The target is an oxidoreductase, or possibly one domain of it, with this sequence: MPLLKDGAEIENIWLFAGQEGEEDLKPDQAVTLPLARFLELAESLAGRNAPVGVRLVPEDDPELLEPFLEWIQLVEVSFPKYTDGRGYSQAQLLRRRHGYTGELRAVGHVLRDQIFYMNRSGFDAYETARAELPSVLEALNEFRDTYQPAADGRVSVFHARHGT

The starting design is a minibinder of 85 residues: MRFYDEVYEMGEVLAEMLEEGDEGEEFYELLRELEEFLAEEGIYLDVEIEELDSEEPGRQVVIFELIYPDGETLEFFFFIERRPR

Predicted starting complex, target first:
Amino acid sequence: MPLLKDGAEIENIWLFAGQEGEEDLKPDQAVTLPLARFLELAESLAGRNAPVGVRLVPEDDPELLEPFLEWIQLVEVSFPKYTDGRGYSQAQLLRRRHGYTGELRAVGHVLRDQIFYMNRSGFDAYETARAELPSVLEALNEFRDTYQPAADGRVSVFHARHGT
Amino acid sequence: MRFYDEVYEMGEVLAEMLEEGDEGEEFYELLRELEEFLAEEGIYLDVEIEELDSEEPGRQVVIFELIYPDGETLEFFFFIERRPR
């Protein structure tokens, strides 16, 4: 699956460890885990030198990640169907409520039509099918050319102060 | 988070109704009920429909925006393909 970040295809160094077999995790491998497995292993994973992240499914509550967001390096948000809209809200909560600043990656059904709304929700990385890559890149480049935060202050129109 | 499941479930129903062209009195009644439910909790609901620039006719996104009392917002996006007449 091609990985897109910063308007370009990059190498994906991450492995999704979705199954049992904790002893199969190589110590130098960047891994994401399902939320439940991550929470079960979080204390031991915190000592790991290789990057650690979490993959959310639509049913997952991103608030459960809040205590760990300062040290995990990737959150993957699953879009199992084109029409499943829960991932957009999960991303918004991570960015706006929980202040996550690491990589936020859309995975699964990631198509051109979704890109503007995924970016609006706070995604900065996208896994897409090879067949979709040209159209997704086009959408990202159109968005980046028109969305320059320093140019118009549009982000500040609905910016709320979070004094705490 | 508050009422996430309720909004998502009703939003799916409303989006399916729009996709099937079933946007008569029942559609607006359900939308009003959701809006009133959220308003009782101090949450403002805004619903918009945007046309997607696609070669496939009728592609739209239905946007549900919740505005919480503290000014925090949450958006749901439902992608639909409306049947051509």

The site is largely helical. The target's Tyr82, Tyr88 and Tyr117 offer aromatic surface, with Asp113, Arg96 and Arg120 supplying charge, and the site continues across Arg86, Ser89 and Leu93. The binder begins with its third strand laid along this surface, supported by its first helix and its other strands. All the complexes described here are models, and the binding outcomes are predictions drawn from them, not measurements. Each round mutates the best design so far, called the reference, and is judged against it.

Round 1 introduces M1Q+L52F+F77G, and the predicted interaction with the target suffers greatly. In the reference, the binder's loop residue Met1 rests on the target's Leu93, and Leu52, in another loop, meets the target's Asp113 and Tyr117. Phe77, on the third strand, lies against the target's Tyr88 and Tyr117. The variant cannot be placed reliably. Glycine removes the ring and tends to destabilize strands, making it a plausible cause, though the three mutations are not separated.

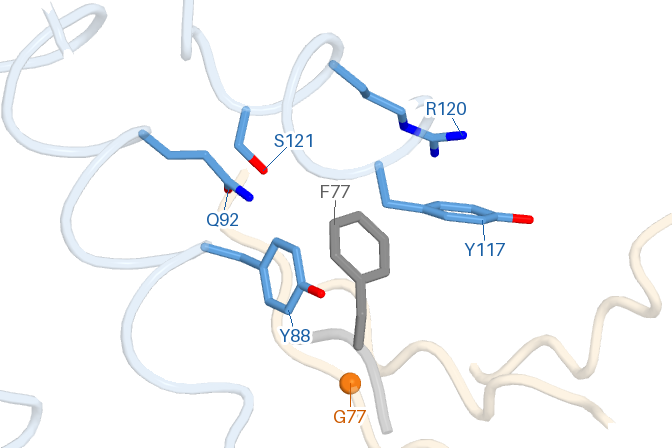
F77G near the target's Tyr88 and Tyr117, with the variant laid onto the earlier pose, the old side chain gray, the new one orange and target residues blue. Each close-up shows one of several predicted models, with close polar atoms joined by dashes; some don't hold up in repeat predictions, and the text doesn't count them.

In round 2, E50Y+E72R+E75K seems highly unfavorable to modelled binding. The binder's Glu50, on the first strand, had hydrogen-bonded to the target's Tyr117. On the third strand, Glu72 had touched the target's Arg97, and Glu75 had formed salt bridges with its Arg96 and Arg120. No dependable arrangement emerges for the variant, but positive side chains facing these arginines would probably turn attraction into repulsion.

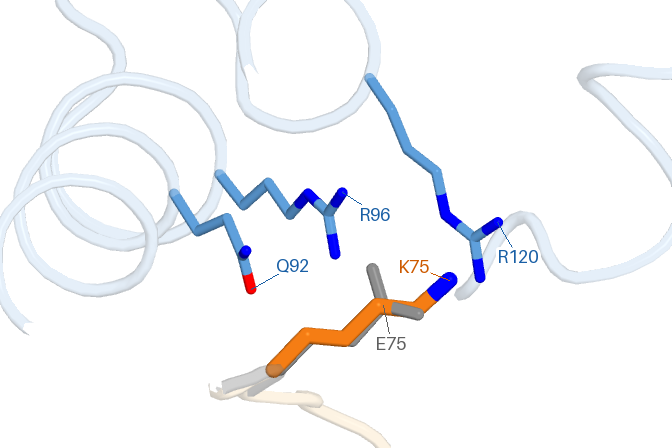
E75K laid onto the earlier pose, beside the target's Gln92, Arg96 and Arg120.

If we introduce Y4R+E75H+F76S in round 3, we see much looser predicted binding. In the first helix, Tyr4 had rested on the target's Arg86 and Ser89, whereas Arg4 hydrogen-bonds to the target backbone at Pro58 and Asp60. The binder's His75 keeps a backbone hydrogen bond to the target's Gln92 but lacks the salt bridges, and Ser76 gives up a faint contact with the target's Ser89. The binder also shifts. Loss of the acid at position 75 is again a suspect, though not an isolated one.

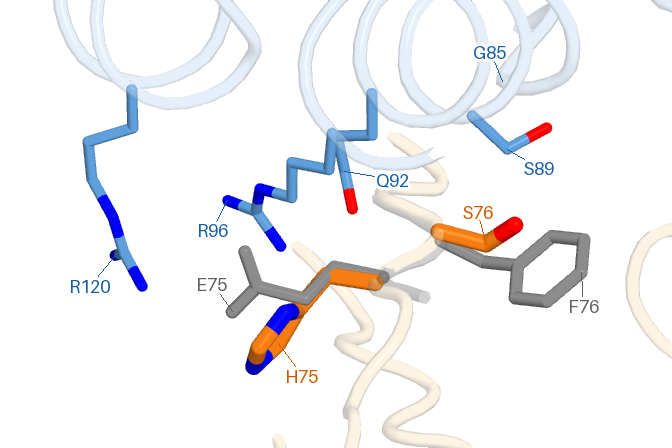
E75H and F76S with the target's Ser89, Gln92, Arg96 and Arg120.

Computed binding after D5Q, in round 4, is stronger. Neither side chain at this first-helix position holds a lasting contact with the target, and elsewhere the binder's Glu72 stops packing against the target's Arg97. Glutamine generally suits a helix better than aspartate, but the contacts do not explain the gain. D5Q is carried forward in the new reference.

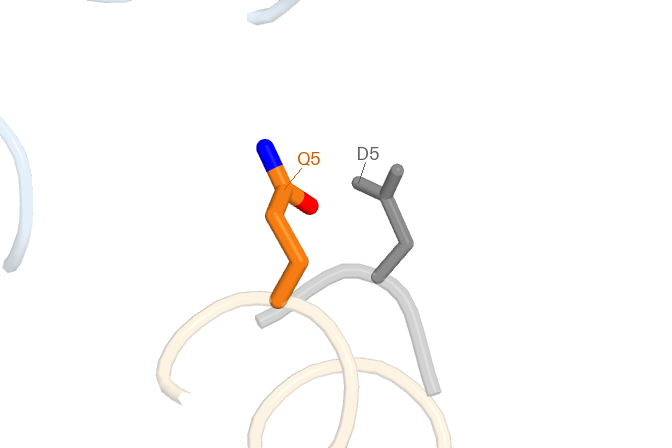
D5Q, with no target residue near enough to be drawn.

In round 5, the D53E+E65K+F76Y variant's predicted binding parallels that of the reference. Binder loop position 53 still grazes the target's Asp113, position 65 on the second strand stays out of contact, and Tyr76 brushes the target's Ser89 as phenylalanine did. As the binder shifts, its Glu50 gains a salt bridge to the target's Arg120 while its Phe79 leaves the target's Asp113. These changes may offset each other, and none of the mutations is kept.

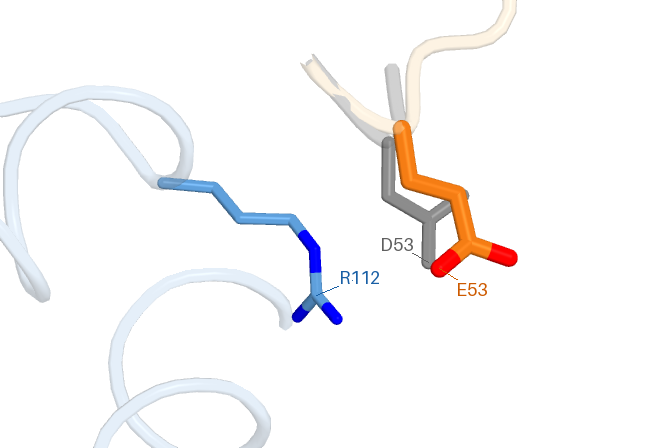
D53E beside the target's Arg112.

With I63V+E72K+F77A in round 6, the modelled interaction suffers severely. Val63, on the second strand, sits more firmly on the target's Tyr117 than isoleucine did, but Lys72 forfeits the salt bridge that Glu72 makes with the target's Arg97 in this reference. Where Phe77 spanned the target's Tyr88, Tyr117 and Arg120, alanine reaches only Tyr88. The binder moves, and its Glu75 separates from the target's Arg96. Both the lost ring and the reversed charge could contribute.

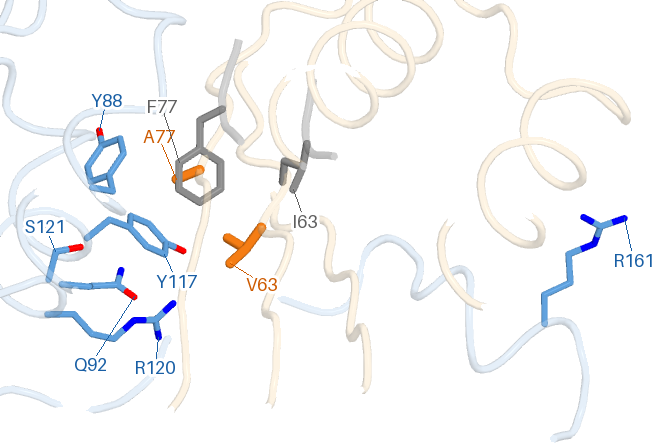
F77A and I63V among the target's Tyr88, Tyr117 and Arg120.

Placed in the reference in round 7, F79P appears strongly unfavorable to predicted binding. The binder's Phe79, on the third strand, nestles among the target's Tyr82, Tyr88, Asp113, Gln114 and Tyr117, of which proline retains only Tyr82. This lone mutation shows that the position matters, probably because the ring fills a largely aromatic pocket. Proline may also distort the strand.

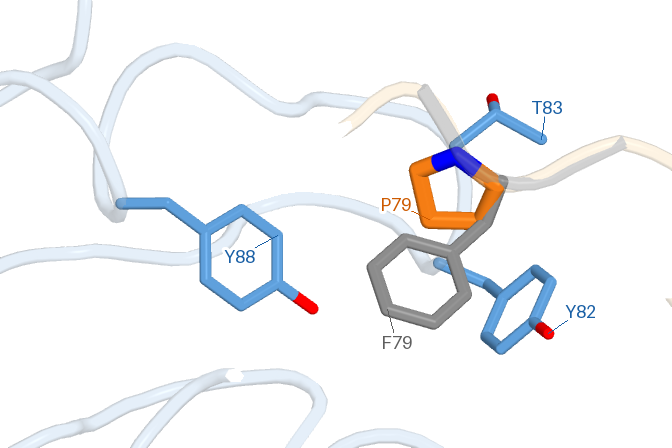
F79P near the target's Tyr82 and Tyr88, with the old binder laid onto the new pose.

If we make T73M in round 8, computed binding holds steady. Thr73, on the third strand, hydrogen-bonds to the target's Arg96, and Met73 engages the same residue through its backbone. A backbone bond needs no hydroxyl, which may explain the tolerance. The reference keeps threonine.

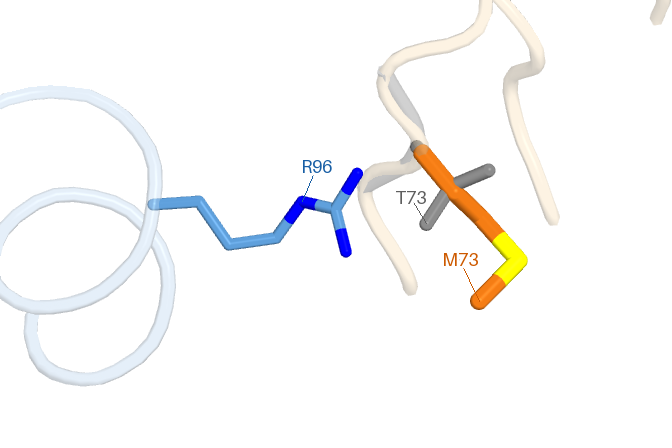
T73M beside the target's Arg96, with the old binder laid onto the new pose.

Binding after R59W, in round 9, is predicted to be about the same. The binder's Arg59, on the second strand, forms a salt bridge with the target's Asp113, while tryptophan leans on the target's Tyr82 instead. Aromatic contact seems to compensate for the lost charge pair, and the mutation is not adopted.

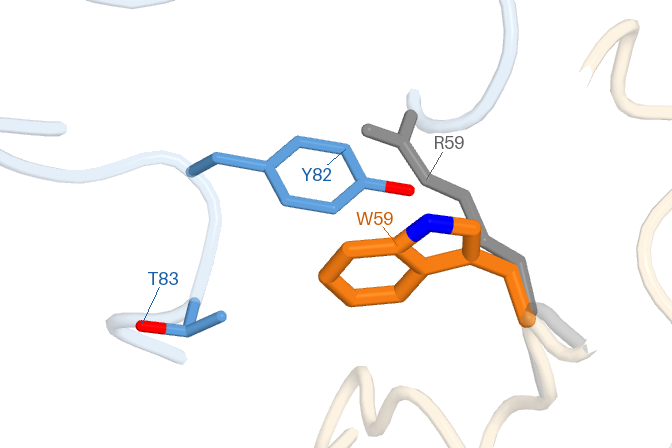
R59W near the target's Tyr82 and Thr83, with the old binder laid onto the new pose.

In round 10, the I63R variant underperforms the reference in modelled binding. Ile63 lightly touches the target's Tyr117, but arginine finds no stable partner. The binder shifts, and its Tyr8 trades contact with the target's Gly85 for a hydrogen bond to Arg86. A long, positive side chain is probably ill suited to a place near the target's Arg120 and Arg161.

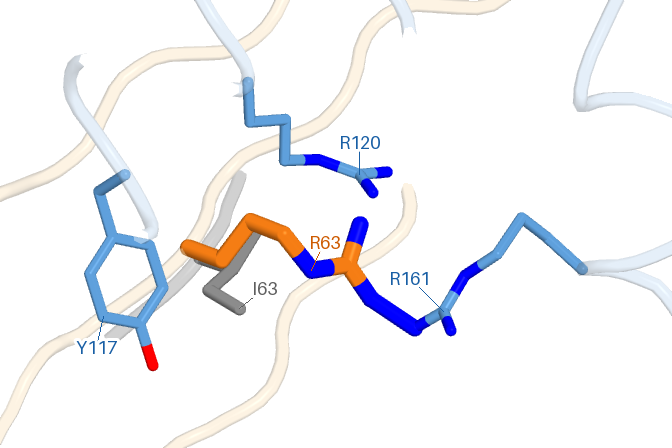
I63R with the target's Tyr117, Arg120 and Arg161.

Round 11 brings F77W, and the predicted interaction suffers badly. Tryptophan meets the target's Tyr88, Tyr117 and Arg120 just as phenylalanine does, so the differences lie elsewhere. The binder's Glu75 loses its salt bridge to the target's Arg96, its Phe79 parts from the target's Asp113, and its Tyr8 exchanges contact with the target's Gly85 for a hydrogen bond to Asp84. The larger ring may disturb its neighbors. Together with the glycine and alanine variants, this suggests a space sized for phenylalanine.

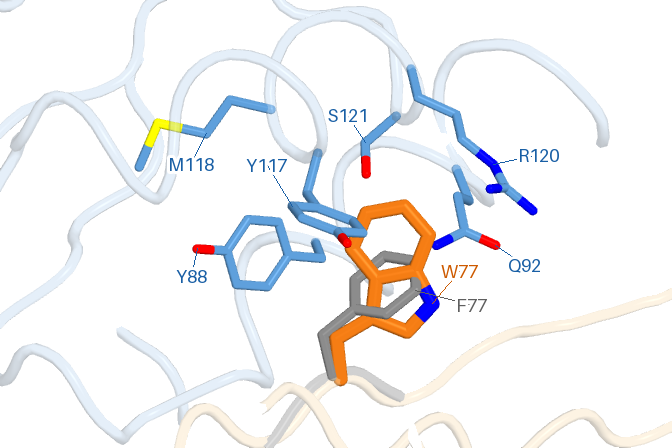
F77W among the target's Tyr88, Tyr117 and Arg120, with the old binder laid onto the new pose.

In round 12, E48Q seems inconsequential for computed binding. Glu48, on the first strand, has no persistent partner, whereas glutamine hydrogen-bonds to the target's Arg154 and lies against both it and Ser156. The added contacts bring no clear advantage, for reasons they do not reveal, and glutamate stays.

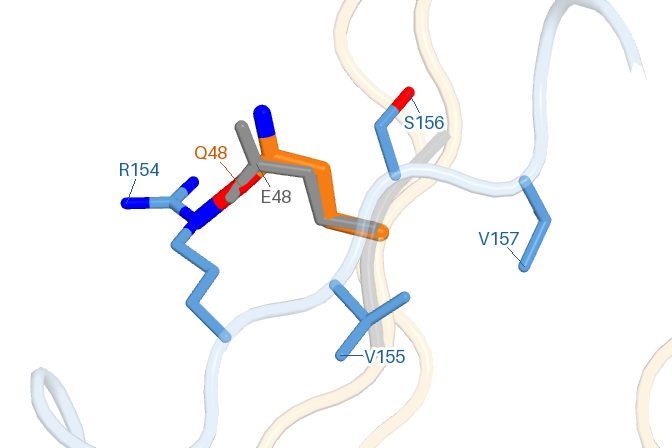
E48Q beside the target's Arg154 and Ser156, with the old binder laid onto the new pose.

If we introduce M1L+E65P+F79Y in round 13, we can expect much looser binding. Binder residue 1 moves from the target's Leu93 to its Asp61. Tyr79 still lies against the target's Tyr82, Tyr88 and Gln114 and hydrogen-bonds to the backbone of Asp113, but it loses Tyr117, and the binder shifts. Pro65, like the glutamate before it, makes no lasting contact, yet it could disrupt the second strand. Either that proline or the added hydroxyl might be responsible, and Leu1 cannot be excluded.

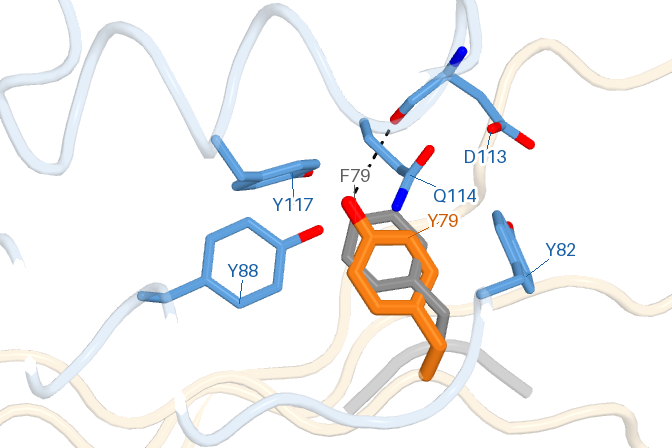
F79Y among the target's Tyr82, Tyr88, Asp113, Gln114 and Tyr117.

Predicted binding after Y68F, in round 14, is stronger. Tyr68, on the second strand, has no regular contact with the target, while phenylalanine just reaches the target's Arg97. The binder's Met1 also moves from the target's Leu93 to its Asp61 and Pro62. Removing the hydroxyl may let the ring settle better at the rim, though so light a contact is thin evidence. Y68F joins D5Q in the reference.

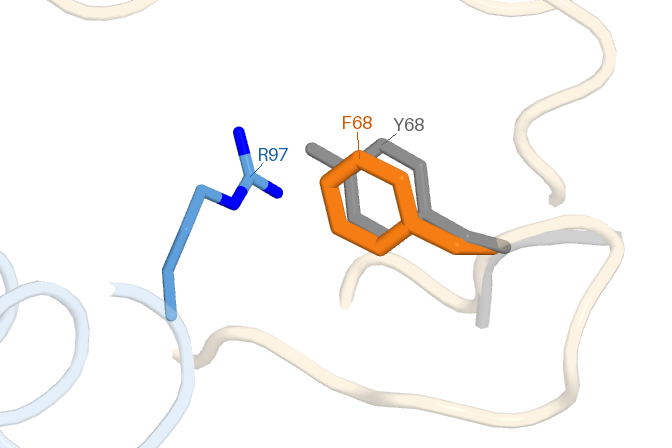
Y68F beside the target's Arg97.

In round 15, the R2S+F76Y+R83K variant outperforms the reference in computed binding. In the binder's loops, Ser2 grazes the target's Asp61 where arginine had no stable contact, and position 83 remains unengaged. Tyr76 rests on the target's Ser89 as Phe76 did, and the binder's Met1 leaves the target's Asp61 and Pro62. These contacts offer no clear explanation, and F76Y was also part of the neutral round 5, so no single mutation earns the credit. All three are carried forward.

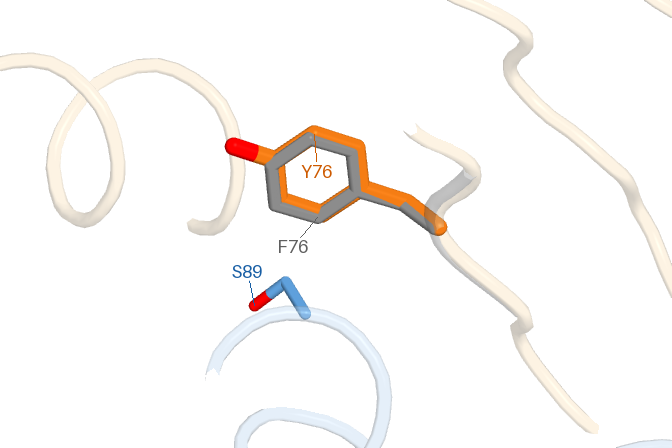
F76Y beside the target's Ser89, with the old binder laid onto the new pose.

With Y4H+Q5M+T73I in round 16, the predicted interaction suffers. His4 preserves tyrosine's contact with the target's Leu93 and adds a hydrogen bond to Arg97, which also gains a salt bridge from the binder's Glu72. Met5 settles on the target's Arg86, which glutamine only brushed. Ile73 keeps the backbone bond to the target's Arg96 but loses the side-chain one. Since methionine was tolerated there, the missing hydroxyl is a doubtful explanation, and the cause remains unclear. The mutations are dropped.

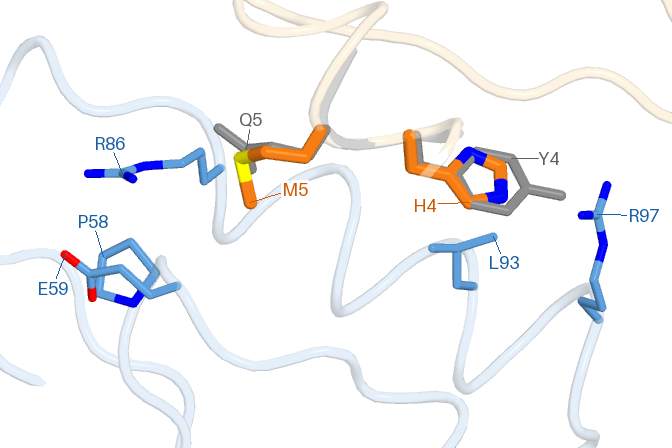
Y4H and Q5M near the target's Arg86, Leu93 and Arg97.

The best design is that of round 15, which carries R2S+D5Q+Y68F+F76Y+R83K and is predicted to bind far better than the start, with a confidently modelled interface. Its sequence is: MSFYQEVYEMGEVLAEMLEEGDEGEEFYELLRELEEFLAEEGIYLDVEIEELDSEEPGRQVVIFELIFPDGETLEYFFFIERKPR

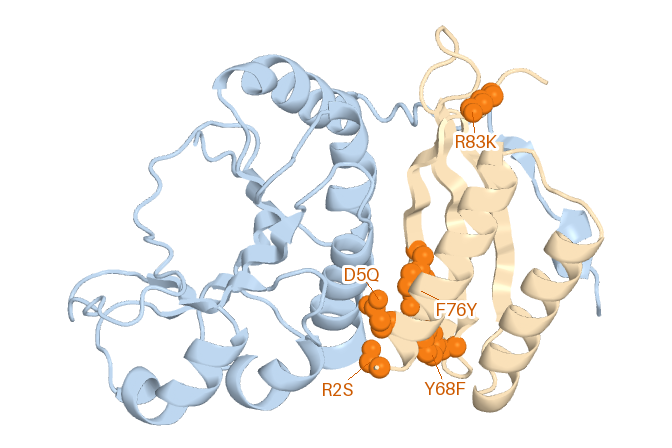
The whole final complex, with the target pale blue, the binder pale orange and the side chains that differ from the start as orange spheres.

Against this target, the predictions favor a strand presenting phenylalanine at binder positions 77 and 79 to the target's Tyr82, Tyr88 and Tyr117, with the binder's Val61 and Glu50 also engaging Tyr117. They appear to favor an acid at position 75, paired with the target's Arg96 and Arg120, although that position was only changed alongside others. In the final model, the binder's first strand adds more acids, with Asp46 meeting the target's Arg161, and Glu48 and Glu50 meeting its Arg154. The binder's Tyr4, Tyr8 and Leu74 cover the target helix that bears Arg86 and Leu93. Position 59 accepts arginine or tryptophan, and position 73 threonine or methionine.

The predictions argue against tryptophan at 77, proline at 79 and arginine at 63. Less directly, they argue against small residues at 77, tyrosine at 79, proline at 65 and positive charge at 72 or 75. They favor preserving the aromatic and acidic center while refining its margins, as with Gln5 and Phe68, and a new contact alone is no assurance of stronger predicted binding.